# Nanobody substitutions against a Streptomycetaceae FxLYD domain-containing protein

The target is an FxLYD domain-containing protein from Streptomycetaceae.

Target sequence: MTAGAADSGGRIPVDVTATNHGSDTADFTVAVDFQDASGNLLDATVASVDQVGAGQSKTVTVHSNRSLSGTVSVQVASALRH

Starting nanobody, numbered sequentially along the chain: QVQLVESGGGSVQAGGSLRLSCAASGSLSSFLIIGWFRQAPGKEREGVAALYIILDYVYYADSVKGRFTVSLDNAKNTVYLQMNSLKPEDTALYYCAAVNKADYSAGRPGNPWYWGQGTQVTVSA

All structures and effects on binding described here are computed predictions, not laboratory measurements.

## 1. Y57R + V99Q + N111L

The first candidate ranks worse than the starting design. Originally, Y57 in CDR2 rests against target A77 and S78, while V99 and N111 in CDR3 graze target N65. The candidate cannot be placed reliably, so no single substitution can be blamed.

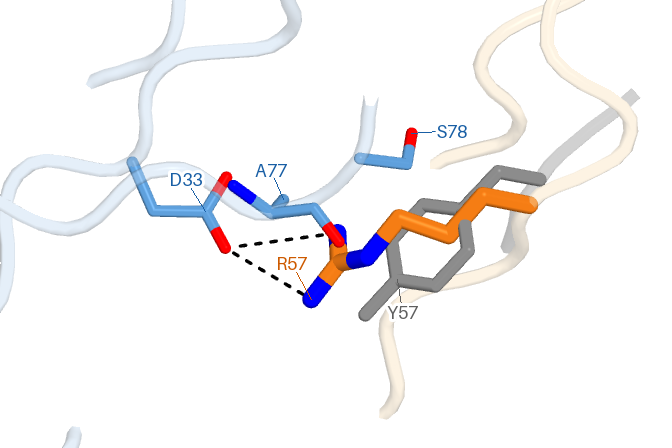
Y57R near target D33, A77 and S78, with the old side chain gray, the new one orange and target residues blue. Only one of the repeated predictions is pictured each time, with dashes for its possible hydrogen bonds; the text follows the consensus of the predictions, so the two can differ.

## 2. P109I

This CDR3 substitution is predicted to be neutral. Isoleucine reaches target H63, where proline has no persistent contact, but the added packing brings no evident advantage. The starting design remains the incumbent.

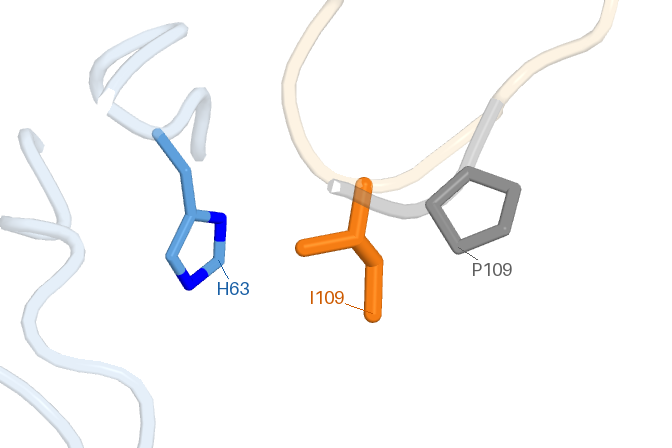
P109I beside target H63, with the old binder superposed on the new pose.

## 3. L55I + N111L

The modelled interface improves, and this candidate becomes the incumbent. In CDR2, I55 keeps leucine's contacts with target T29, A31, S78, A79 and L80 and adds V30, suggesting that its branched shape suits this largely nonpolar strand surface. L111 settles against target N65 and hydrogen-bonds to it through its own backbone. Binder Y104 also gains packing against target S48, and binder P109 a backbone hydrogen bond to target R11. Either substitution could be responsible.

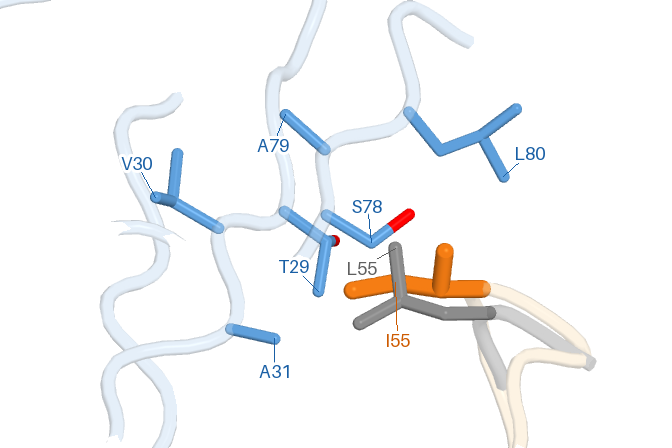
L55I among target T29, V30, A31, S78, A79 and L80.

## 4. Y57P + Y104F

Predicted binding is greatly reduced, and no dependable pose emerges. Proline removes the ring lying on target A77 and S78 and constrains CDR2. In CDR3, phenylalanine lacks the hydroxyl with which Y104 hydrogen-bonds to the backbone of target S48. Both changes could matter.

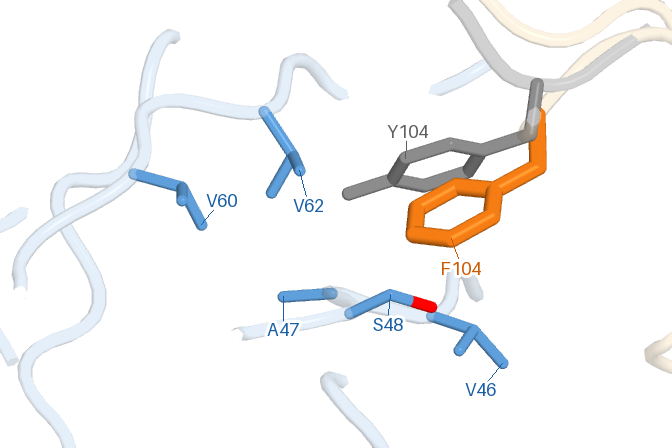
Y104F near target V46, A47 and S48, superposed on the earlier pose.

## 5. L32S + Y57L

This candidate ranks far worse, with its placement uncertain. The incumbent's L32, in CDR1, makes a hydrophobic contact with target V46 that a small polar serine probably cannot replace. Leucine at 57 also gives up the flat ring against target A77 and S78.

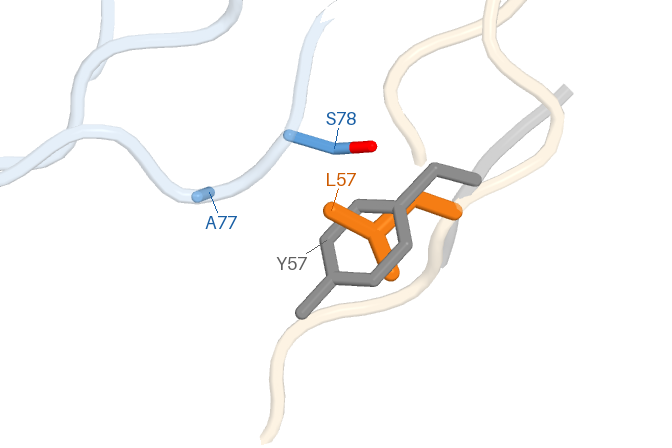
Y57L beside target A77 and S78.

## 6. I54R + Y59S + P109I

The candidate is expected to be a much stronger binder and becomes the incumbent. In CDR2, position 54 exchanges contact with target T29 for packing and a hydrogen bond with H82, which arginine's long, polar-tipped side chain can supply together. Y59 lies on target L41, whereas the smaller S59 hydrogen-bonds to target D33. I109 retains contact with target H63 but loses the bond to R11.

The framework also engages: binder F37 meets target R66, and binder D62 contacts target G39 with a backbone hydrogen bond. Perhaps removing the bulky tyrosine permits a closer approach. P109I was neutral alone in the starting design, which points toward the CDR2 pair without separating them.

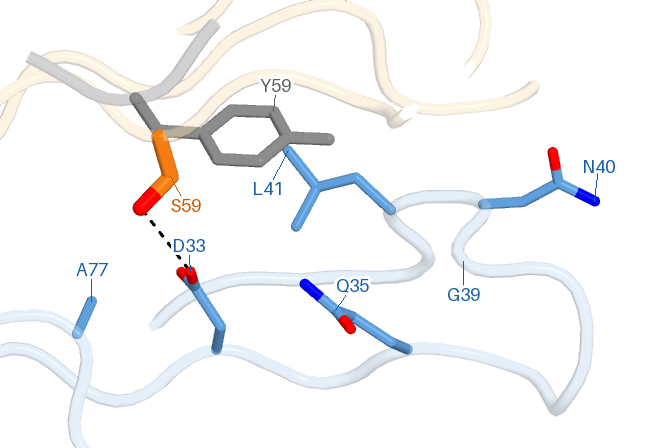
Y59S near target D33, G39 and L41.

## 7. A50P

On its own, this substitution is predicted to be strongly deleterious, leaving the pose unresolved. A50, at the start of CDR2, only brushes target L41 and A44, so lost contact explains little. Proline lacks a backbone NH and may distort the strand supporting the loop.

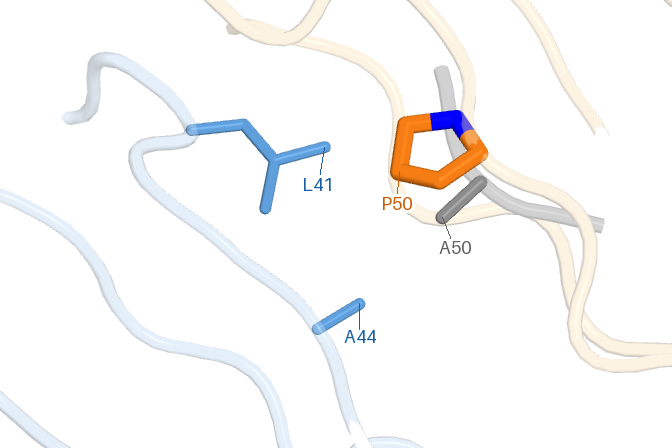
A50P near target L41 and A44, superposed on the earlier pose.

## 8. I55V + S59L

The modelled interface deteriorates sharply. Valine, one carbon shorter than isoleucine, keeps only target T29 and L80. Leucine at 59 touches target D33 and L41 but cannot reproduce serine's hydrogen bond to the carboxylate. Binder Y52 also loses its bond to D33, binder R54 shifts its packing from target H82 to T29, and binder D62 loses its bond to target G39. The disturbance thus appears to spread well beyond the two substituted sites.

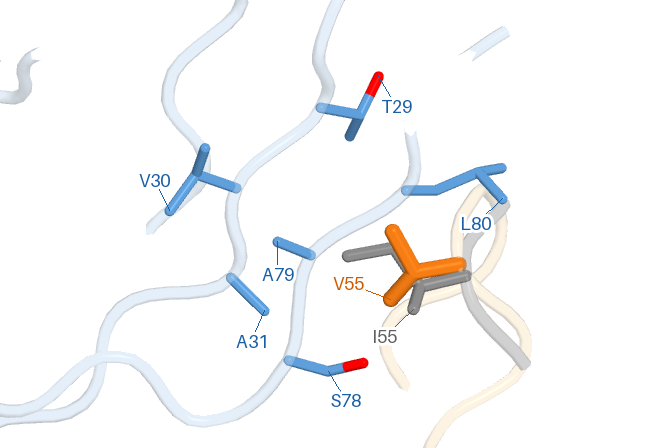
I55V among target T29, V30, A31, S78, A79 and L80.

## 9. S105H

Predicted binding is improved, and S105H joins the incumbent. Neither residue at this CDR3 position makes lasting contact with the target, so the contacts do not explain the gain. An effect on loop conformation is possible.

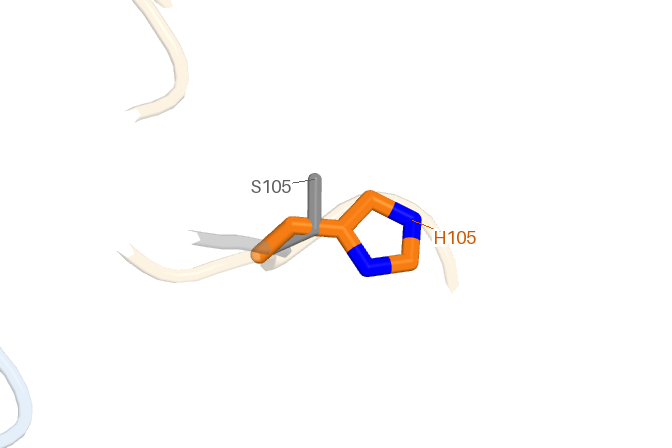
S105H, with no target residue close enough to be drawn.

## 10. G110S + L111Q

This CDR3 pair ranks far worse than the incumbent. G110 skirts target R11, H63, S64 and N65, and serine now presses against R11. Q111 loses both the packing and the backbone hydrogen bond with target N65, while binder W113 loses target A44. A backbone bond needs no particular side chain, so its loss suggests that the loop has moved.

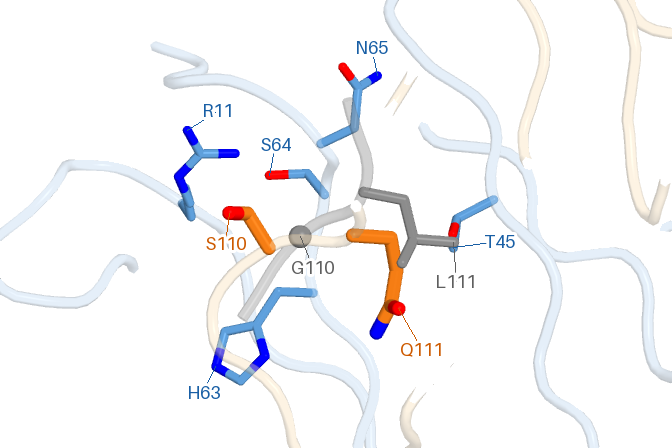
G110S + L111Q near target R11, H63, S64 and N65.

## 11. Y52R + Y104F

A much weaker binder is expected, and its orientation is unclear. In the incumbent's CDR2, Y52 covers target A31, A44 and V46 and hydrogen-bonds to D33 and the V32 backbone. Flexible, charged arginine seems a poor substitute on those nonpolar residues, although the missing hydroxyl at 104 may contribute.

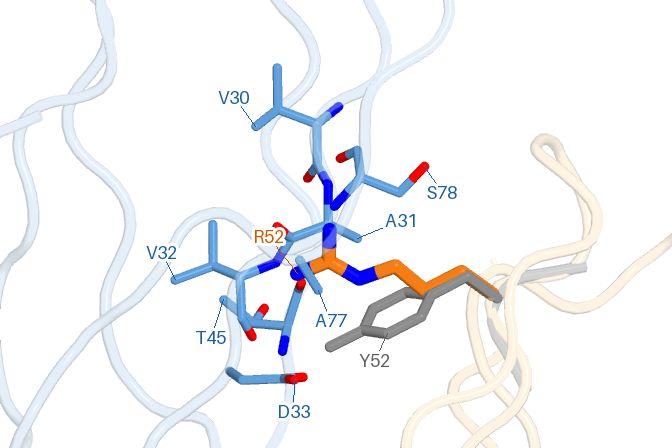
Y52R near target A31, V32 and D33, superposed on the earlier pose.

## 12. Y57F + G110A + L111F

Predicted binding is markedly reduced, although much of the contact pattern survives. F57 still meets target A77 and S78, and F111 preserves both interactions with target N65. A110 leans on target R11, as serine did, and binder L32 loses target V46. A side chain at 110 may displace the loop, but the contacts only partly account for so large a decline.

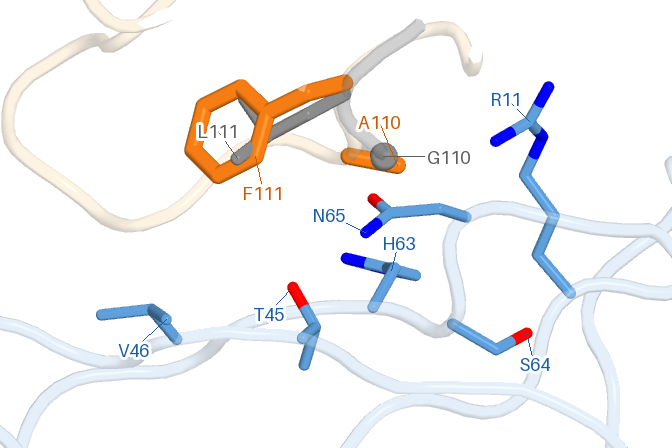
G110A + L111F near target R11, H63, S64 and N65.

## 13. Y57G + G110R

Together these are predicted to be highly deleterious, and no trustworthy complex results. Glycine at 57 leaves no side chain for target A77 and S78. Arginine at 110 introduces bulk and positive charge near target R11, which could cause crowding or repulsion.

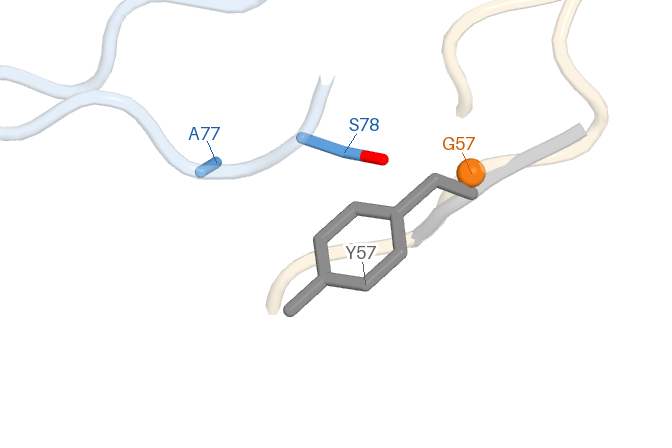
Y57G beside target A77 and S78, superposed on the earlier pose.

## 14. I33M + I109V

The candidate ranks far worse and has no well-defined pose. In CDR1, I33 lies along target A44, T45 and V46, a strand that flexible methionine may fit less snugly. Valine shortens the side chain facing target H63. Since even proline is tolerated at 109 in earlier designs, I33M is the likelier cause, though it is not isolated.

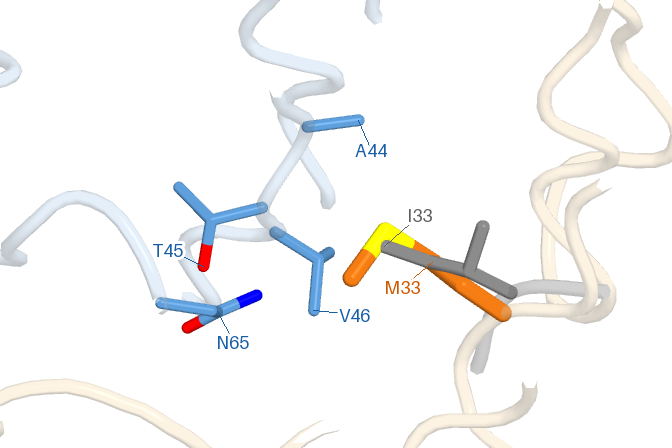
I33M beside target A44, T45 and V46.

## 15. Y52R + Y57F + G110Y

The modelled interface deteriorates severely. R52 forms a salt bridge with target D33 and touches A77, but abandons tyrosine's contacts with A31, V32, A44 and V46. Y110 gains packing and hydrogen bonds with target H63, while F57 disengages. Binder I33 loses target A44, and binder I55 loses target A31 and A79. The new polar interactions apparently cannot compensate for the lost nonpolar packing.

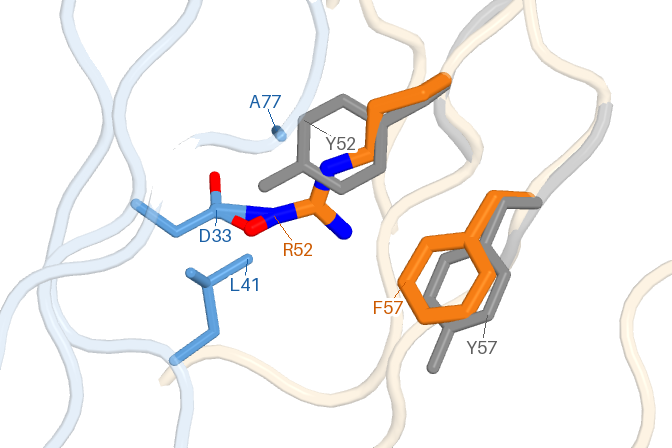
Y52R + Y57F near target D33, L41 and A77, with the old binder superposed on the new pose.

## 16. R54T + Y104L

This candidate is expected to be a weaker binder. Threonine falls short of target H82 and only skims T29 and L80, while L104 loses the hydrogen bond and most contact with target S48. The decline is milder than in the candidates carrying Y104F, so losing that hydroxyl is unlikely to explain those outcomes by itself.

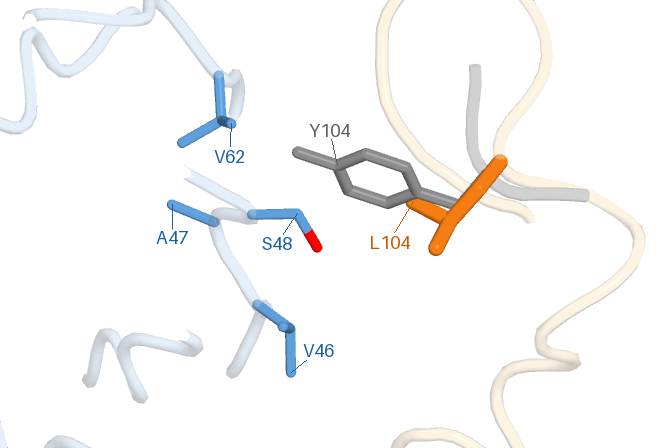
Y104L near target V46, A47 and S48.

## 17. L32F + R54K + Y57I

Predicted binding is reduced, even though each new residue keeps its predecessor's partners. F32 contacts target V46, K54 meets target L80 and hydrogen-bonds to H82, and I57 rests on target A77 and S78. Only the contact between binder I55 and target A79 disappears, leaving the decline largely unexplained.

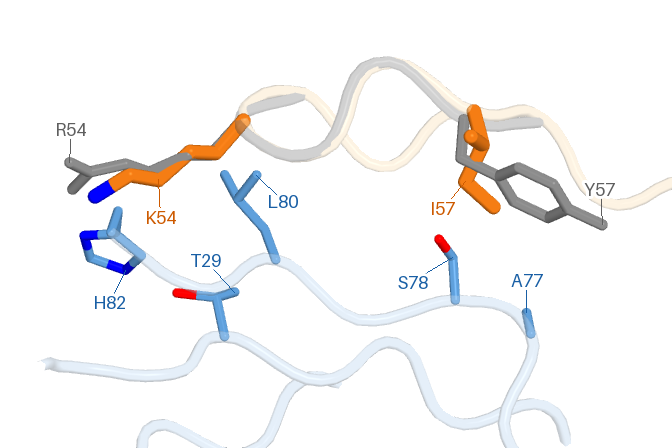
R54K + Y57I near target A77, S78, L80 and H82.

## 18. I55N + Y104G + L111I

The combination ranks far worse, and the binder's position is indeterminate. Asparagine brings a polar amide to the patch around target A31 and L80, glycine removes the ring against target S48, and isoleucine moves the branch point beside target N65. Their separate costs are unknown.

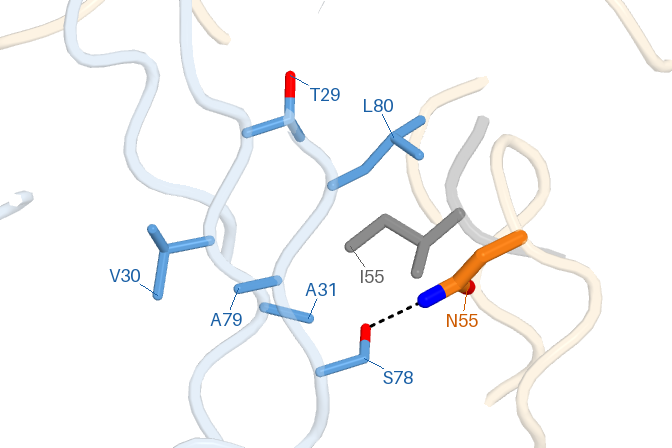
I55N among target T29, V30, A31, S78, A79 and L80.

## 19. Y52I + Y104F

These substitutions are predicted to be strongly deleterious, with no credible pose. Isoleucine keeps position 52 hydrophobic but cannot hydrogen-bond through its side chain to target V32 or D33, and F104 likewise loses its link to target S48. Hydrophobicity alone appears insufficient for this pair.

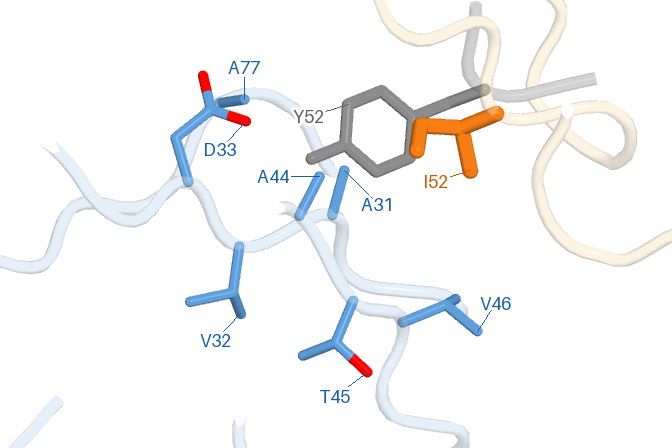
Y52I near target A31, V32, D33, A44 and V46.

## The final design and the target's preferences

The best design is candidate 9, carrying I54R + L55I + Y59S + S105H + P109I + N111L. It ranks far better than the start, and its interface is predicted with confidence.

Final sequence: QVQLVESGGGSVQAGGSLRLSCAASGSLSSFLIIGWFRQAPGKEREGVAALYIRIDYVSYADSVKGRFTVSLDNAKNTVYLQMNSLKPEDTALYYCAAVNKADYHAGRIGLPWYWGQGTQVTVSA

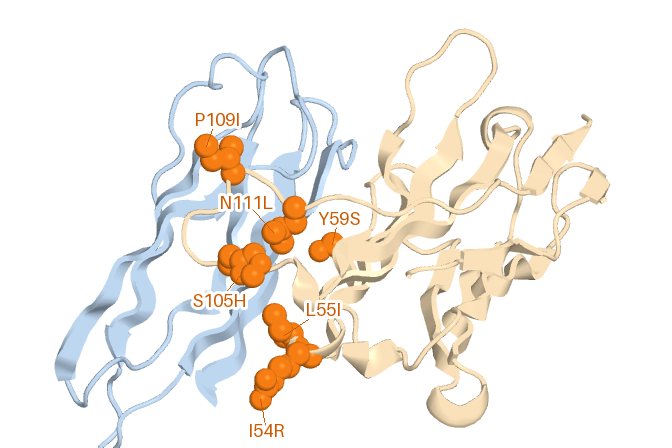
The final complex, with the target pale blue, the binder pale orange and side chains that differ from the start as orange spheres.

The predictions favor nonpolar coverage of the target's strands, supported by hydrogen bonds. Binder L32 and I33 cover the target's A44 to V46 stretch, and I55 spans the patch around target A31 and L80. Tyrosine is favored at binder 52 and 104, where it both packs and hydrogen-bonds, and at 57, against target A77 and S78. A long hydrogen-bonding side chain at 54 suits target H82, and a small hydroxyl-bearing one at 59 suits target D33.

In CDR3, the favored arrangement combines H105, glycine at 110 and leucine at 111 against target N65. The unvaried binder W113 bonds to target D43 and contacts A44, N65 and R66, while framework residues engage target G39, L41 and R66.

The predictions argue against proline at binder 50, side chains at 110, smaller or polar residues at 55, and trading the tyrosines' packing for charge. Of these warnings, only the first rests on an isolated substitution; the others are inferred from combinations.